# Nanobody design against a Paramecium RING-type domain-containing protein

Target sequence: MIQIVEERSEGQQSQQFGIDEAISRRWDEVANQLRQEIQQLERQMWQNNVDRMFQKGNGVPKKYLQKLKQMKMGKSNRQCSICCNQFEKDELIIQLPCKHIYHKFCVESWLQNSTKCPNCRADVLEELRGLEK

Starting nanobody, numbered sequentially along the chain: QVQLQESGGGLVQAGGSLRLSCAASGNTRNVLIMGWYRQAPGKEREFVAGIILNFLTNYADSVKGRFTISRDNAKNTVYLQMNSLKPEDTAVYYCAVTLVNPRTGRLTPLYWGQGTQVTVSS

Predicted complex (target, then binder):
């Protein structure tokens, strides 16, 4: 039904609109709150699954992954050889000690089960251990 | 936006096999994680298998050794090969994806497919 406005005097109309608006806003607030809670549960579920994927790798340990040089990409027509997508401006990239570059998430995923650069096979873990000196 | 289209569900006898497919279309450049969830009647939706890019996989314990997830990067399609099916595998199977924002590193919430029914009869 479009409106109930014409059933009442102006004072009653104002009170009816005020109550209808308050009820509508409360339903919107409840709906938004439920959406946020569902999103939080979905994020936790995915995070748990992502953590499982990274827990059992025989590649580069997390503490050394955190030492990799992370940068934002400038203008480029180069591509990440892991995903084969061209780099775009301001994307997060990692430069390995051998100077090859990749998207951050691509190379971190690759280094879960390998210690070697995808392009030149340089041992990333050995080079990062050398930097501790 | 990413649109997901699932296929491959159906009725199969226990011990049989099915292969589910889920094709992603739209803005697929940043799809990082693809996977499968399932929901049996009266139960909560549960994780089945996930794949990052095309090489890093994870499986629920209840399906390890029987199910294999894979991804065809050229087709932006994830597959679930389900072997040695049991009646308890009966459920609606949902494709799910998460994108990464390549500039912030944050993952999106899950995008869901519409689901495909798998029924395993004894």
């Amino acid at each position: 039904m479009i409106q109930i406005v014409e059933e009442r005097s102006e004072g009653q109309q104002s009170q009816q609109f005020g109550i209808d608006e308050a009820i509508s806003r409360r339903w919107d607030e409840v709906a938004n709150q439920l959406r946020q809670e569902i999103q939080q549960l979905e994020r936790q579920m995915w995070q748990n699954n992502v953590d499982r994927m990274f827990q059992k790798g025989n590649g580069v340990p997390k503490k050394y992954l955190q030492k990799l040089k992370q940068m934002k990409m400038g203008k480029s027509n180069r591509q990440c050889s892991i995903c084969c997508n061209q780099f775009e401006k301001d994307e997060l990239i990692i430069q390995l000690p051998c100077k090859h570059i990749y998207h951050k998430f691509c190379v971190e995923s690759w280094l879960q089960n390998s210690t070697k650069c995808p392009n030149c096979r340089a041992d990333v873990l050995e080079e990062l251990r050398g930097l501790e000196k | 936006q990413v649109q997901l289209q699932e296929s491959g569900g159906g009725l199969v006898q226990a011990g049989g096999s099915l292969r589910l497919s889920c094709a992603a279309s739209g803005n697929t450049r940043n799809v990082l994680i693809m996977g499968w969830y399932r929901q049996a009647p009266g139960k909560e939706r549960e994780f089945v298998a996930g794949i990052i890019l095309n090489f890093l996989t994870n499986y629920a314990d209840s399906v390890k050794g029987r199910f294999t997830i894979s991804r065809d990067n050229a087709k932006n399609t994830v597959y679930l090969q389900m072997n040695s099916l049991k009646p308890e595998d009966t459920a609606v199977y949902y494709c799910a994806v998460t994108l990464v924002n390549p500039r912030t590193g944050r993952l999106t919430p899950l995008y869901w497919g519409q689901g495909t029914q798998v029924t395993v009869s004894s």

All structures and binding effects described here were computed, and only experiments could confirm them.

## Leu32Phe

Leu32Phe, in the binder's CDR1, raised predicted affinity. Both side chains lay against the target's Phe105, so the gain came without a new partner. The larger, flat ring probably covered this aromatic helix residue better than leucine did. The mutant became the reference.

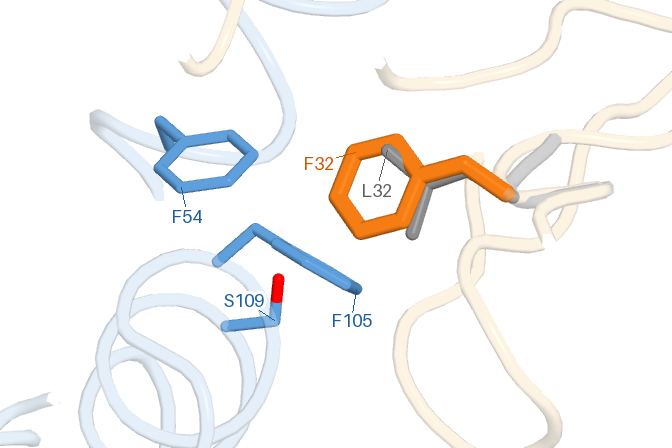
Leu32Phe near the target's Phe54, Phe105 and Ser109, with the old side chain gray, the new one orange and target residues blue. Throughout, dashed lines are the polar contacts of just the one model drawn; the text counts only contacts that most of the models share.

## Asn58Ser

Asn58Ser, in CDR2, left predicted affinity about the same. Serine touched the target's Met53 as asparagine had, suggesting that this contact did not need the amide. The reference was kept.

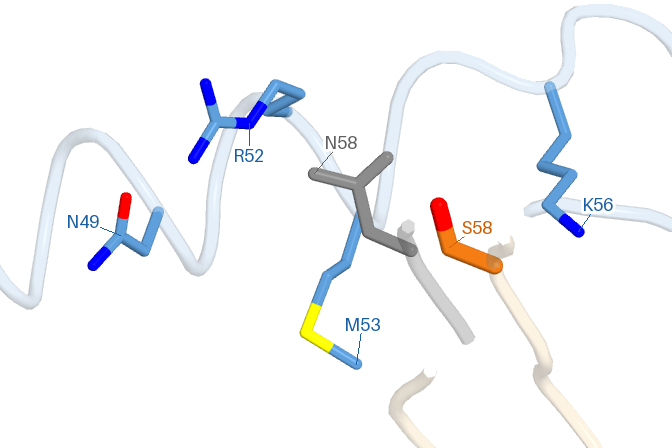
Asn58Ser near the target's Asn49, Arg52, Met53 and Lys56.

## Asn58Ser, Thr98Gln, Pro102Tyr and Gly105Ser

Combining Asn58Ser with the CDR3 changes Thr98Gln, Pro102Tyr and Gly105Ser gave a predicted gain. Tyr102 kept proline's contact with the target's Glu91 and its backbone hydrogen bond to Leu92, while exchanging Phe105 for His103 and Cys106. The binder's Gly105 had only grazed Leu92, whereas serine lay against the target's Lys104 and Phe105 and hydrogen-bonded to the latter's backbone.

Gln98 stayed against the target's Trp46 without threonine's hydrogen bond, and Ser58 remained on Met53. The binder's Leu53 moved from the target's Cys106 to Ile82 and Cys83. A better CDR3 fit is a plausible explanation, though this mutant could not apportion the credit. All four changes entered the reference.

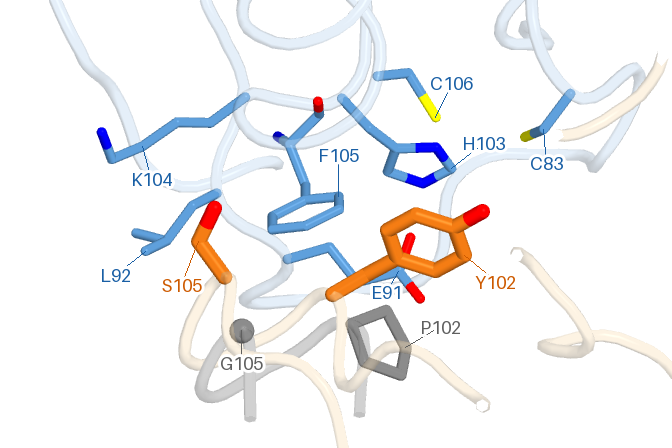
Pro102Tyr and Gly105Ser with the target's Cys83, Glu91, Leu92, His103, Lys104, Phe105 and Cys106.

## Phe55Ile

With Phe55Ile in CDR2, the nanobody was expected to be a weaker binder. Phenylalanine had spanned the target's Ile82, Ser109 and Trp110, but isoleucine reached only Trp110. Hydrophobicity alone was apparently insufficient, since the shorter, branched side chain left part of the patch uncovered. Phe55 stayed.

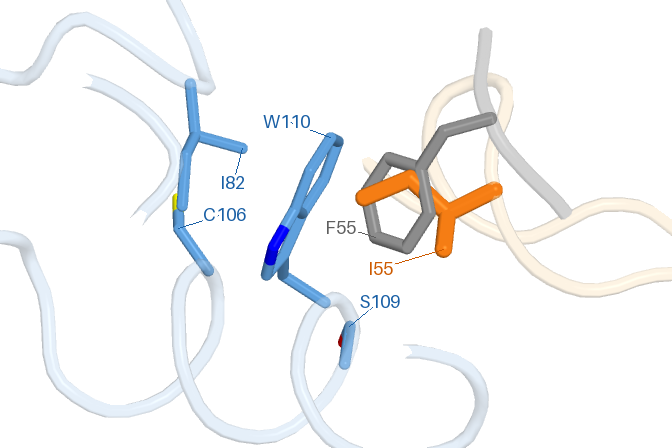
Phe55Ile beside the target's Ile82, Cys106, Ser109 and Trp110.

## Ile52Trp, Phe55Val, Val100Tyr and Ser105Tyr

The mutant carrying Ile52Trp, Phe55Val, Val100Tyr and Ser105Tyr came out far behind in the prediction. Val55 retained only the target's Trp110. Trp52 left Met53, kept Phe54 and spread onto the Ile82, Ser109 and Trp110 patch formerly covered by the binder's Phe55.

In CDR3, Tyr100 touched the target's Phe105 as valine had, and Tyr105 traded serine's hydrogen bond to the Phe105 backbone for one to Glu108. Crowding by the new rings may have added to the cost of shrinking position 55, but no change was isolated. None was retained.

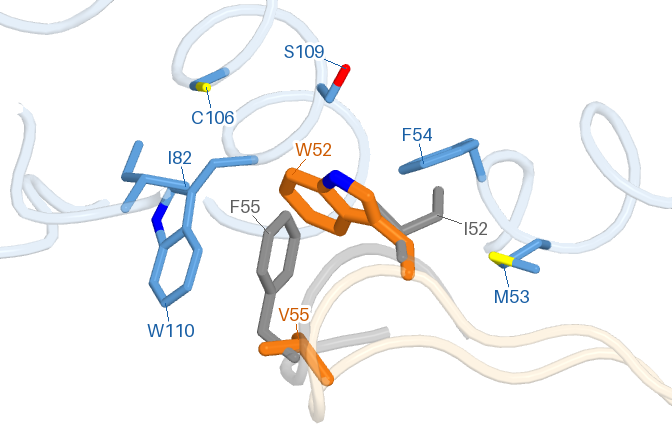
Ile52Trp and Phe55Val with the target's Met53, Phe54, Ile82, Cys106, Ser109 and Trp110.

## Arg29Ser, Gly50Val, Gln98Leu and Tyr102Gln

Arg29Ser, Gly50Val, Gln98Leu and Tyr102Gln together produced a large predicted loss. The mutant could not be placed reliably on the target, so only the old contacts offered clues.

The binder's Arg29 had formed salt bridges with the target's Glu88 and Glu91 and hydrogen bonds with Asn85 and the Gln86 backbone. Serine has neither the charge nor the reach to reproduce that network. The mutant also removed the Tyr102 ring, altered a partner of the target's Trp46 and added bulk near its Met53. Any of these could have contributed, and the reference stood.

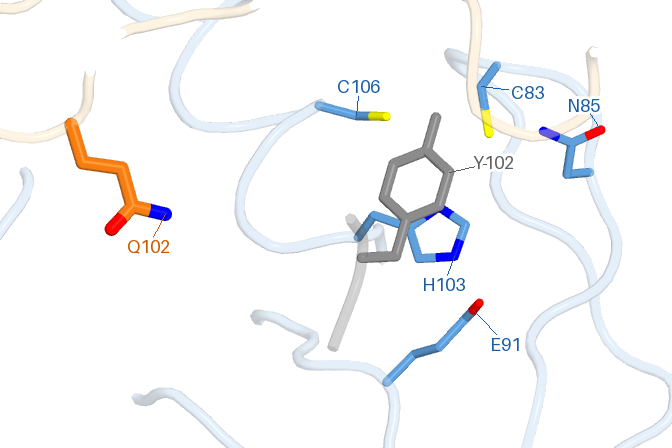
Tyr102Gln, laid onto the reference's pose, with the target's Cys83, Asn85, Glu91, His103 and Cys106.

## Pro109Asp

The predicted effect of Pro109Asp, in CDR3, was positive. Neither residue made steady contact with the target, and the binder's Ser105 even stopped resting against the target's Phe105, though it kept the hydrogen bond. The contacts did not explain the gain; releasing proline's backbone constraint or adding a negative charge may have helped. Asp109 joined the reference.

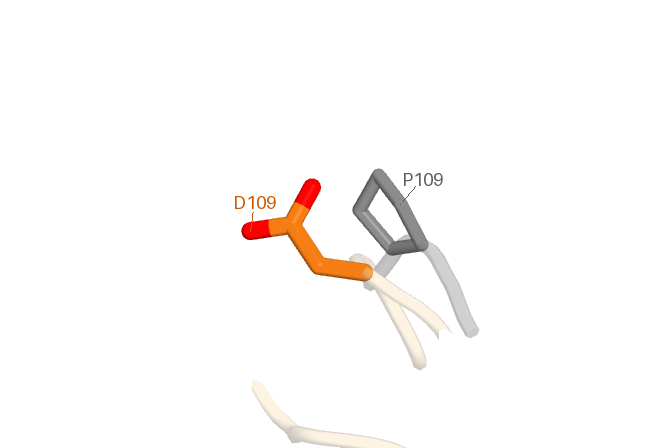
Pro109Asp, with no target residue close enough to be drawn.

## Ser105Gly

Predicted affinity fell when Ser105Gly restored the binder's original glycine. Serine's contact with the target's Lys104 and its hydrogen bond to the Phe105 backbone gave way to glancing contacts with Leu92 and Phe105. CDR2 also shifted, its Leu53 leaving the target's Ile82 for Cys106.

This reversal isolated one of the earlier combined changes and suggested that the small hydroxyl side chain helped hold CDR3 in place. Ser105 was kept.

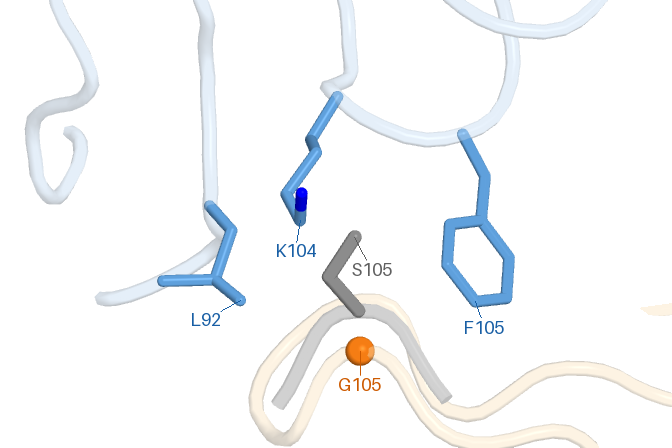
Ser105Gly beside the target's Leu92, Lys104 and Phe105.

## Phe32Ile, Phe55Leu, Ser58Thr and Leu107Phe

Phe32Ile, Phe55Leu, Ser58Thr and Leu107Phe came out about level with the reference in the prediction. The binder's Phe32 had by then been touching the target's Phe105, Cys106 and Ser109, of which isoleucine kept only Phe105. Leu55 held Ser109 and Trp110 but lost Ile82, while Thr58 stayed on Met53.

Phe107, in CDR3, kept the target's Phe105 and extended to Gln47 and Val50. That broader coverage may have offset the losses, although it was never tested alone. The reference did not change.

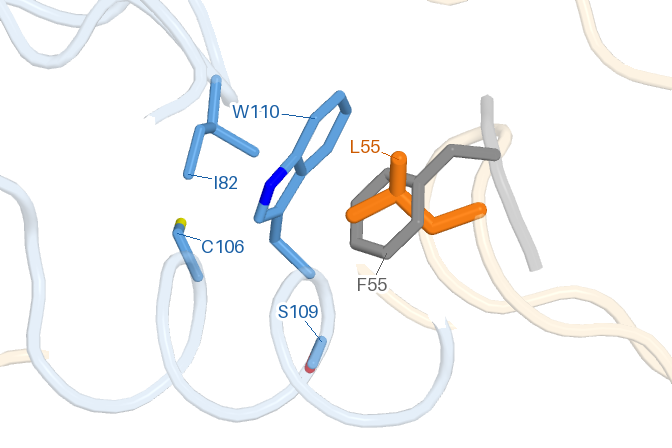
Phe55Leu beside the target's Ile82, Cys106, Ser109 and Trp110.

## Ile33Tyr, Gly35Ala, Tyr102Phe and Arg103Gly

The combination of Ile33Tyr, Gly35Ala, Tyr102Phe and Arg103Gly had a negative predicted effect. The binder's Arg103 had formed a salt bridge with the target's Glu88, hydrogen-bonded to the Lys89 backbone and lain along Asp90 and Glu91. Glycine merely brushed this acidic stretch.

Tyr33 slid from the target's Trp46 toward Met53, the binder's Tyr37 also lost its packing against Trp46, and Ala35 made no steady contact. Phe102 preserved tyrosine's contacts and added the target's Cys83, making the lost arginine and the poorer Trp46 coverage likelier causes. The changes were dropped.

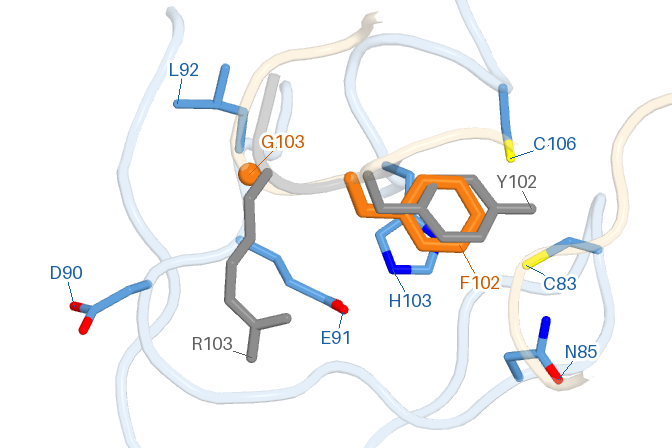
Tyr102Phe and Arg103Gly with the target's Cys83, Asn85, Asp90, Glu91, Leu92, His103 and Cys106.

## Thr104Ser

Thr104Ser, in CDR3, made no appreciable difference to predicted affinity. Both residues only skimmed the target's Leu92, so threonine's methyl group appeared to contribute little. Thr104 remained.

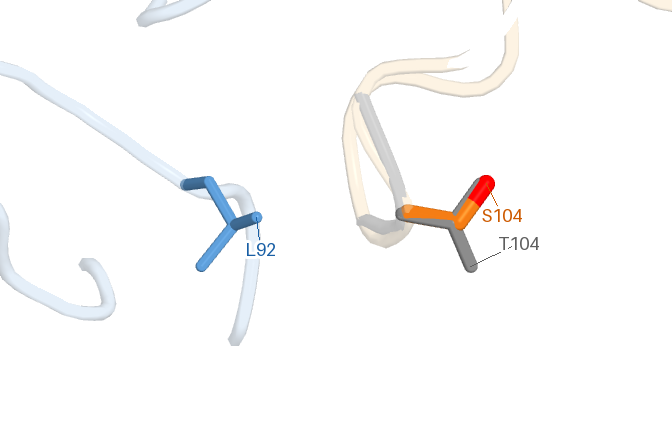
Thr104Ser near the target's Leu92.

## Phe55Asn

Phe55Asn lowered predicted affinity. Asparagine made no steady contact where the ring had covered the target's Ile82, Ser109 and Trp110. A short polar amide was probably a poor match for this largely nonpolar patch, reinforcing the need for hydrophobic reach suggested by isoleucine. The reference kept Phe55.

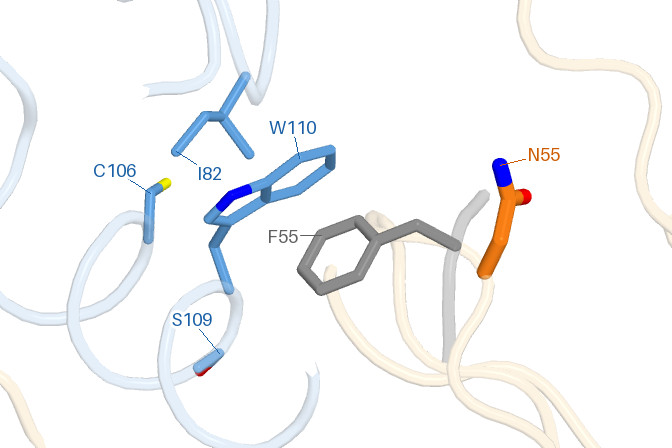
Phe55Asn beside the target's Ile82, Cys106, Ser109 and Trp110.

## Arg29Gly, Tyr102Met, Leu107Gly and Leu110Asp

With Arg29Gly, Tyr102Met, Leu107Gly and Leu110Asp, the binder came out behind in the prediction. Gly29 lost the salt bridges to the target's Glu88 and Glu91 and only grazed Asn85, although the binder's Asn30 gained a hydrogen bond there. Gly107 had little contact with the target's Phe105, and Asp110 lost Arg43 while putting a charge against Trp46.

Met102 kept all of tyrosine's partners, so the loss more plausibly arose from the other changes. None was carried forward.

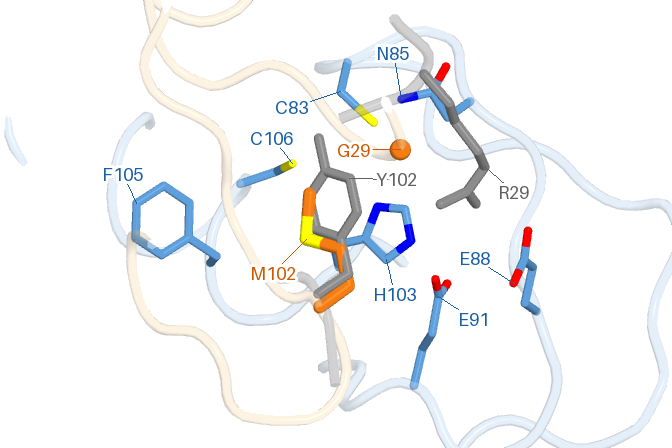
Tyr102Met and Arg29Gly with the target's Cys83, Asn85, Glu88, Glu91, His103, Phe105 and Cys106.

## Gly35Val, Leu53Tyr, Phe55Leu and Thr57Met

A predicted loss followed Gly35Val, Leu53Tyr, Phe55Leu and Thr57Met. Val35 made fuller contact with the target's Trp46, and Tyr53 kept leucine's partners, Ile82 and Cys83. Leu55 held Ile82 and Trp110 but missed Ser109, while Met57 lost threonine's faint contacts with Met53 and Lys56.

Elsewhere, the binder's Phe32 left the target's Cys106, and its Arg103 left Asp90. These modest shifts did not identify a cause, and Phe55Leu had also appeared in a mutant with unchanged predicted affinity. The reference was retained.

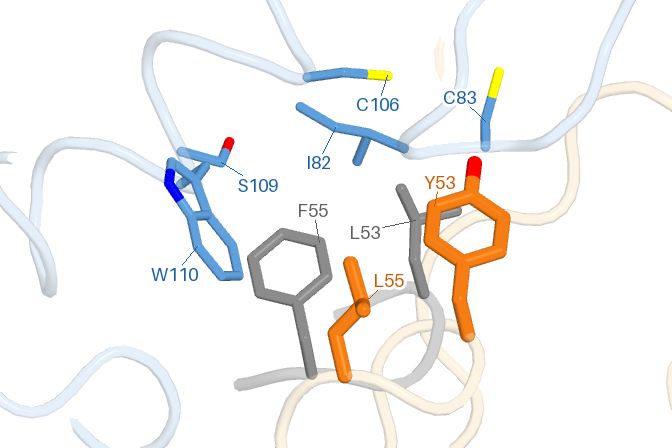
Leu53Tyr and Phe55Leu with the target's Ile82, Cys83, Cys106, Ser109 and Trp110.

## Ile33Arg, Ile51Asn, Thr57Leu and Arg103Gly

Ile33Arg, Ile51Asn, Thr57Leu and Arg103Gly made predicted affinity fall sharply. Gly103 again gave up the salt bridge to the target's Glu88 and the hydrogen bond to Lys89. Arg33 hydrogen-bonded to the target's Trp46 backbone but placed a charge against nonpolar Trp46 and Val50.

Asn51 remained marginal to the interface, though a polar residue there might have disturbed the nanobody's own packing, and Leu57 made no steady contact. The binder's Ser105 also lost its hydrogen bond. Several defects probably added up, and the changes were discarded.

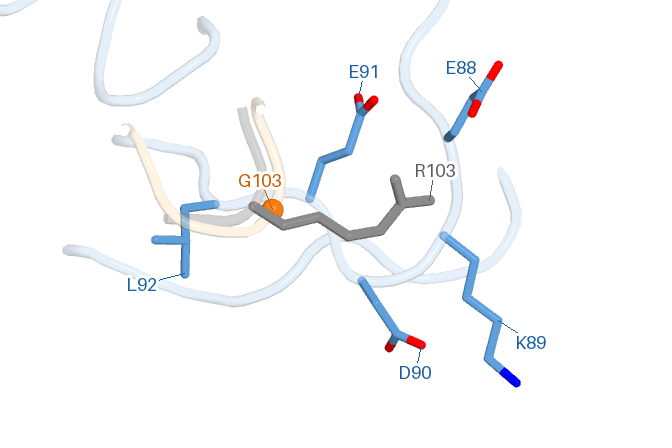
Arg103Gly beside the target's Glu88, Lys89, Asp90, Glu91 and Leu92.

## The final design and what the predictions favor

The best design carried Leu32Phe, Asn58Ser, Thr98Gln, Pro102Tyr, Gly105Ser and Pro109Asp. It had a confidently modelled interface and was expected to be a much stronger binder than the starting nanobody.

Final sequence: QVQLQESGGGLVQAGGSLRLSCAASGNTRNVFIMGWYRQAPGKEREFVAGIILNFLTSYADSVKGRFTISRDNAKNTVYLQMNSLKPEDTAVYYCAVQLVNYRTSRLTDLYWGQGTQVTVSS

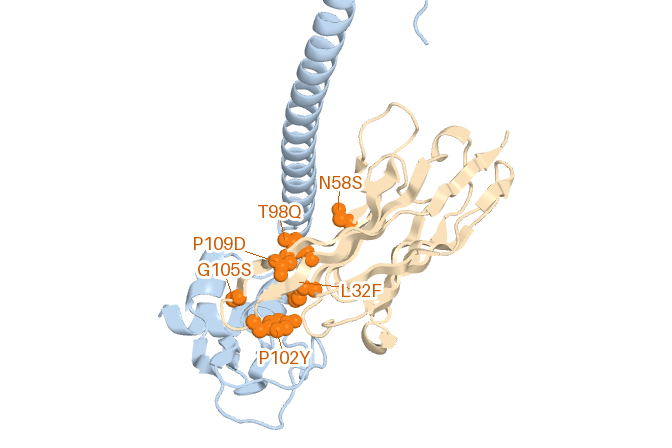
The final complex, with the target pale blue, the binder pale orange and side chains that differ from the start as orange spheres.

The predictions favored broad hydrophobic coverage of the target's helices. Single changes supported phenylalanine at binder position 32, against the target's Phe105, and at position 55, across Ile82, Ser109 and Trp110. The binder's Val100 and Leu107 also met Phe105, while its Ile33, Tyr37, Gln98 and Leu110 surrounded Trp46.

At the target's acidic stretch from Glu88 to Glu91, the predictions favored long, positive side chains at binder positions 29 and 103. Every mutant lacking either arginine fell behind, though always with other changes present. Position 102 accommodated tyrosine, phenylalanine or methionine against the target's His103 and Cys106 while keeping its backbone bond to Leu92. Serine was preferred over glycine at binder position 105, and aspartate over proline at 109, while positions 58 and 104 tolerated conservative swaps.

The predictions argued against short or polar side chains at position 55, glycine at 105 and removal of either arginine. More tentatively, they disfavored charges against the target's Trp46 and adding several bulky rings at once.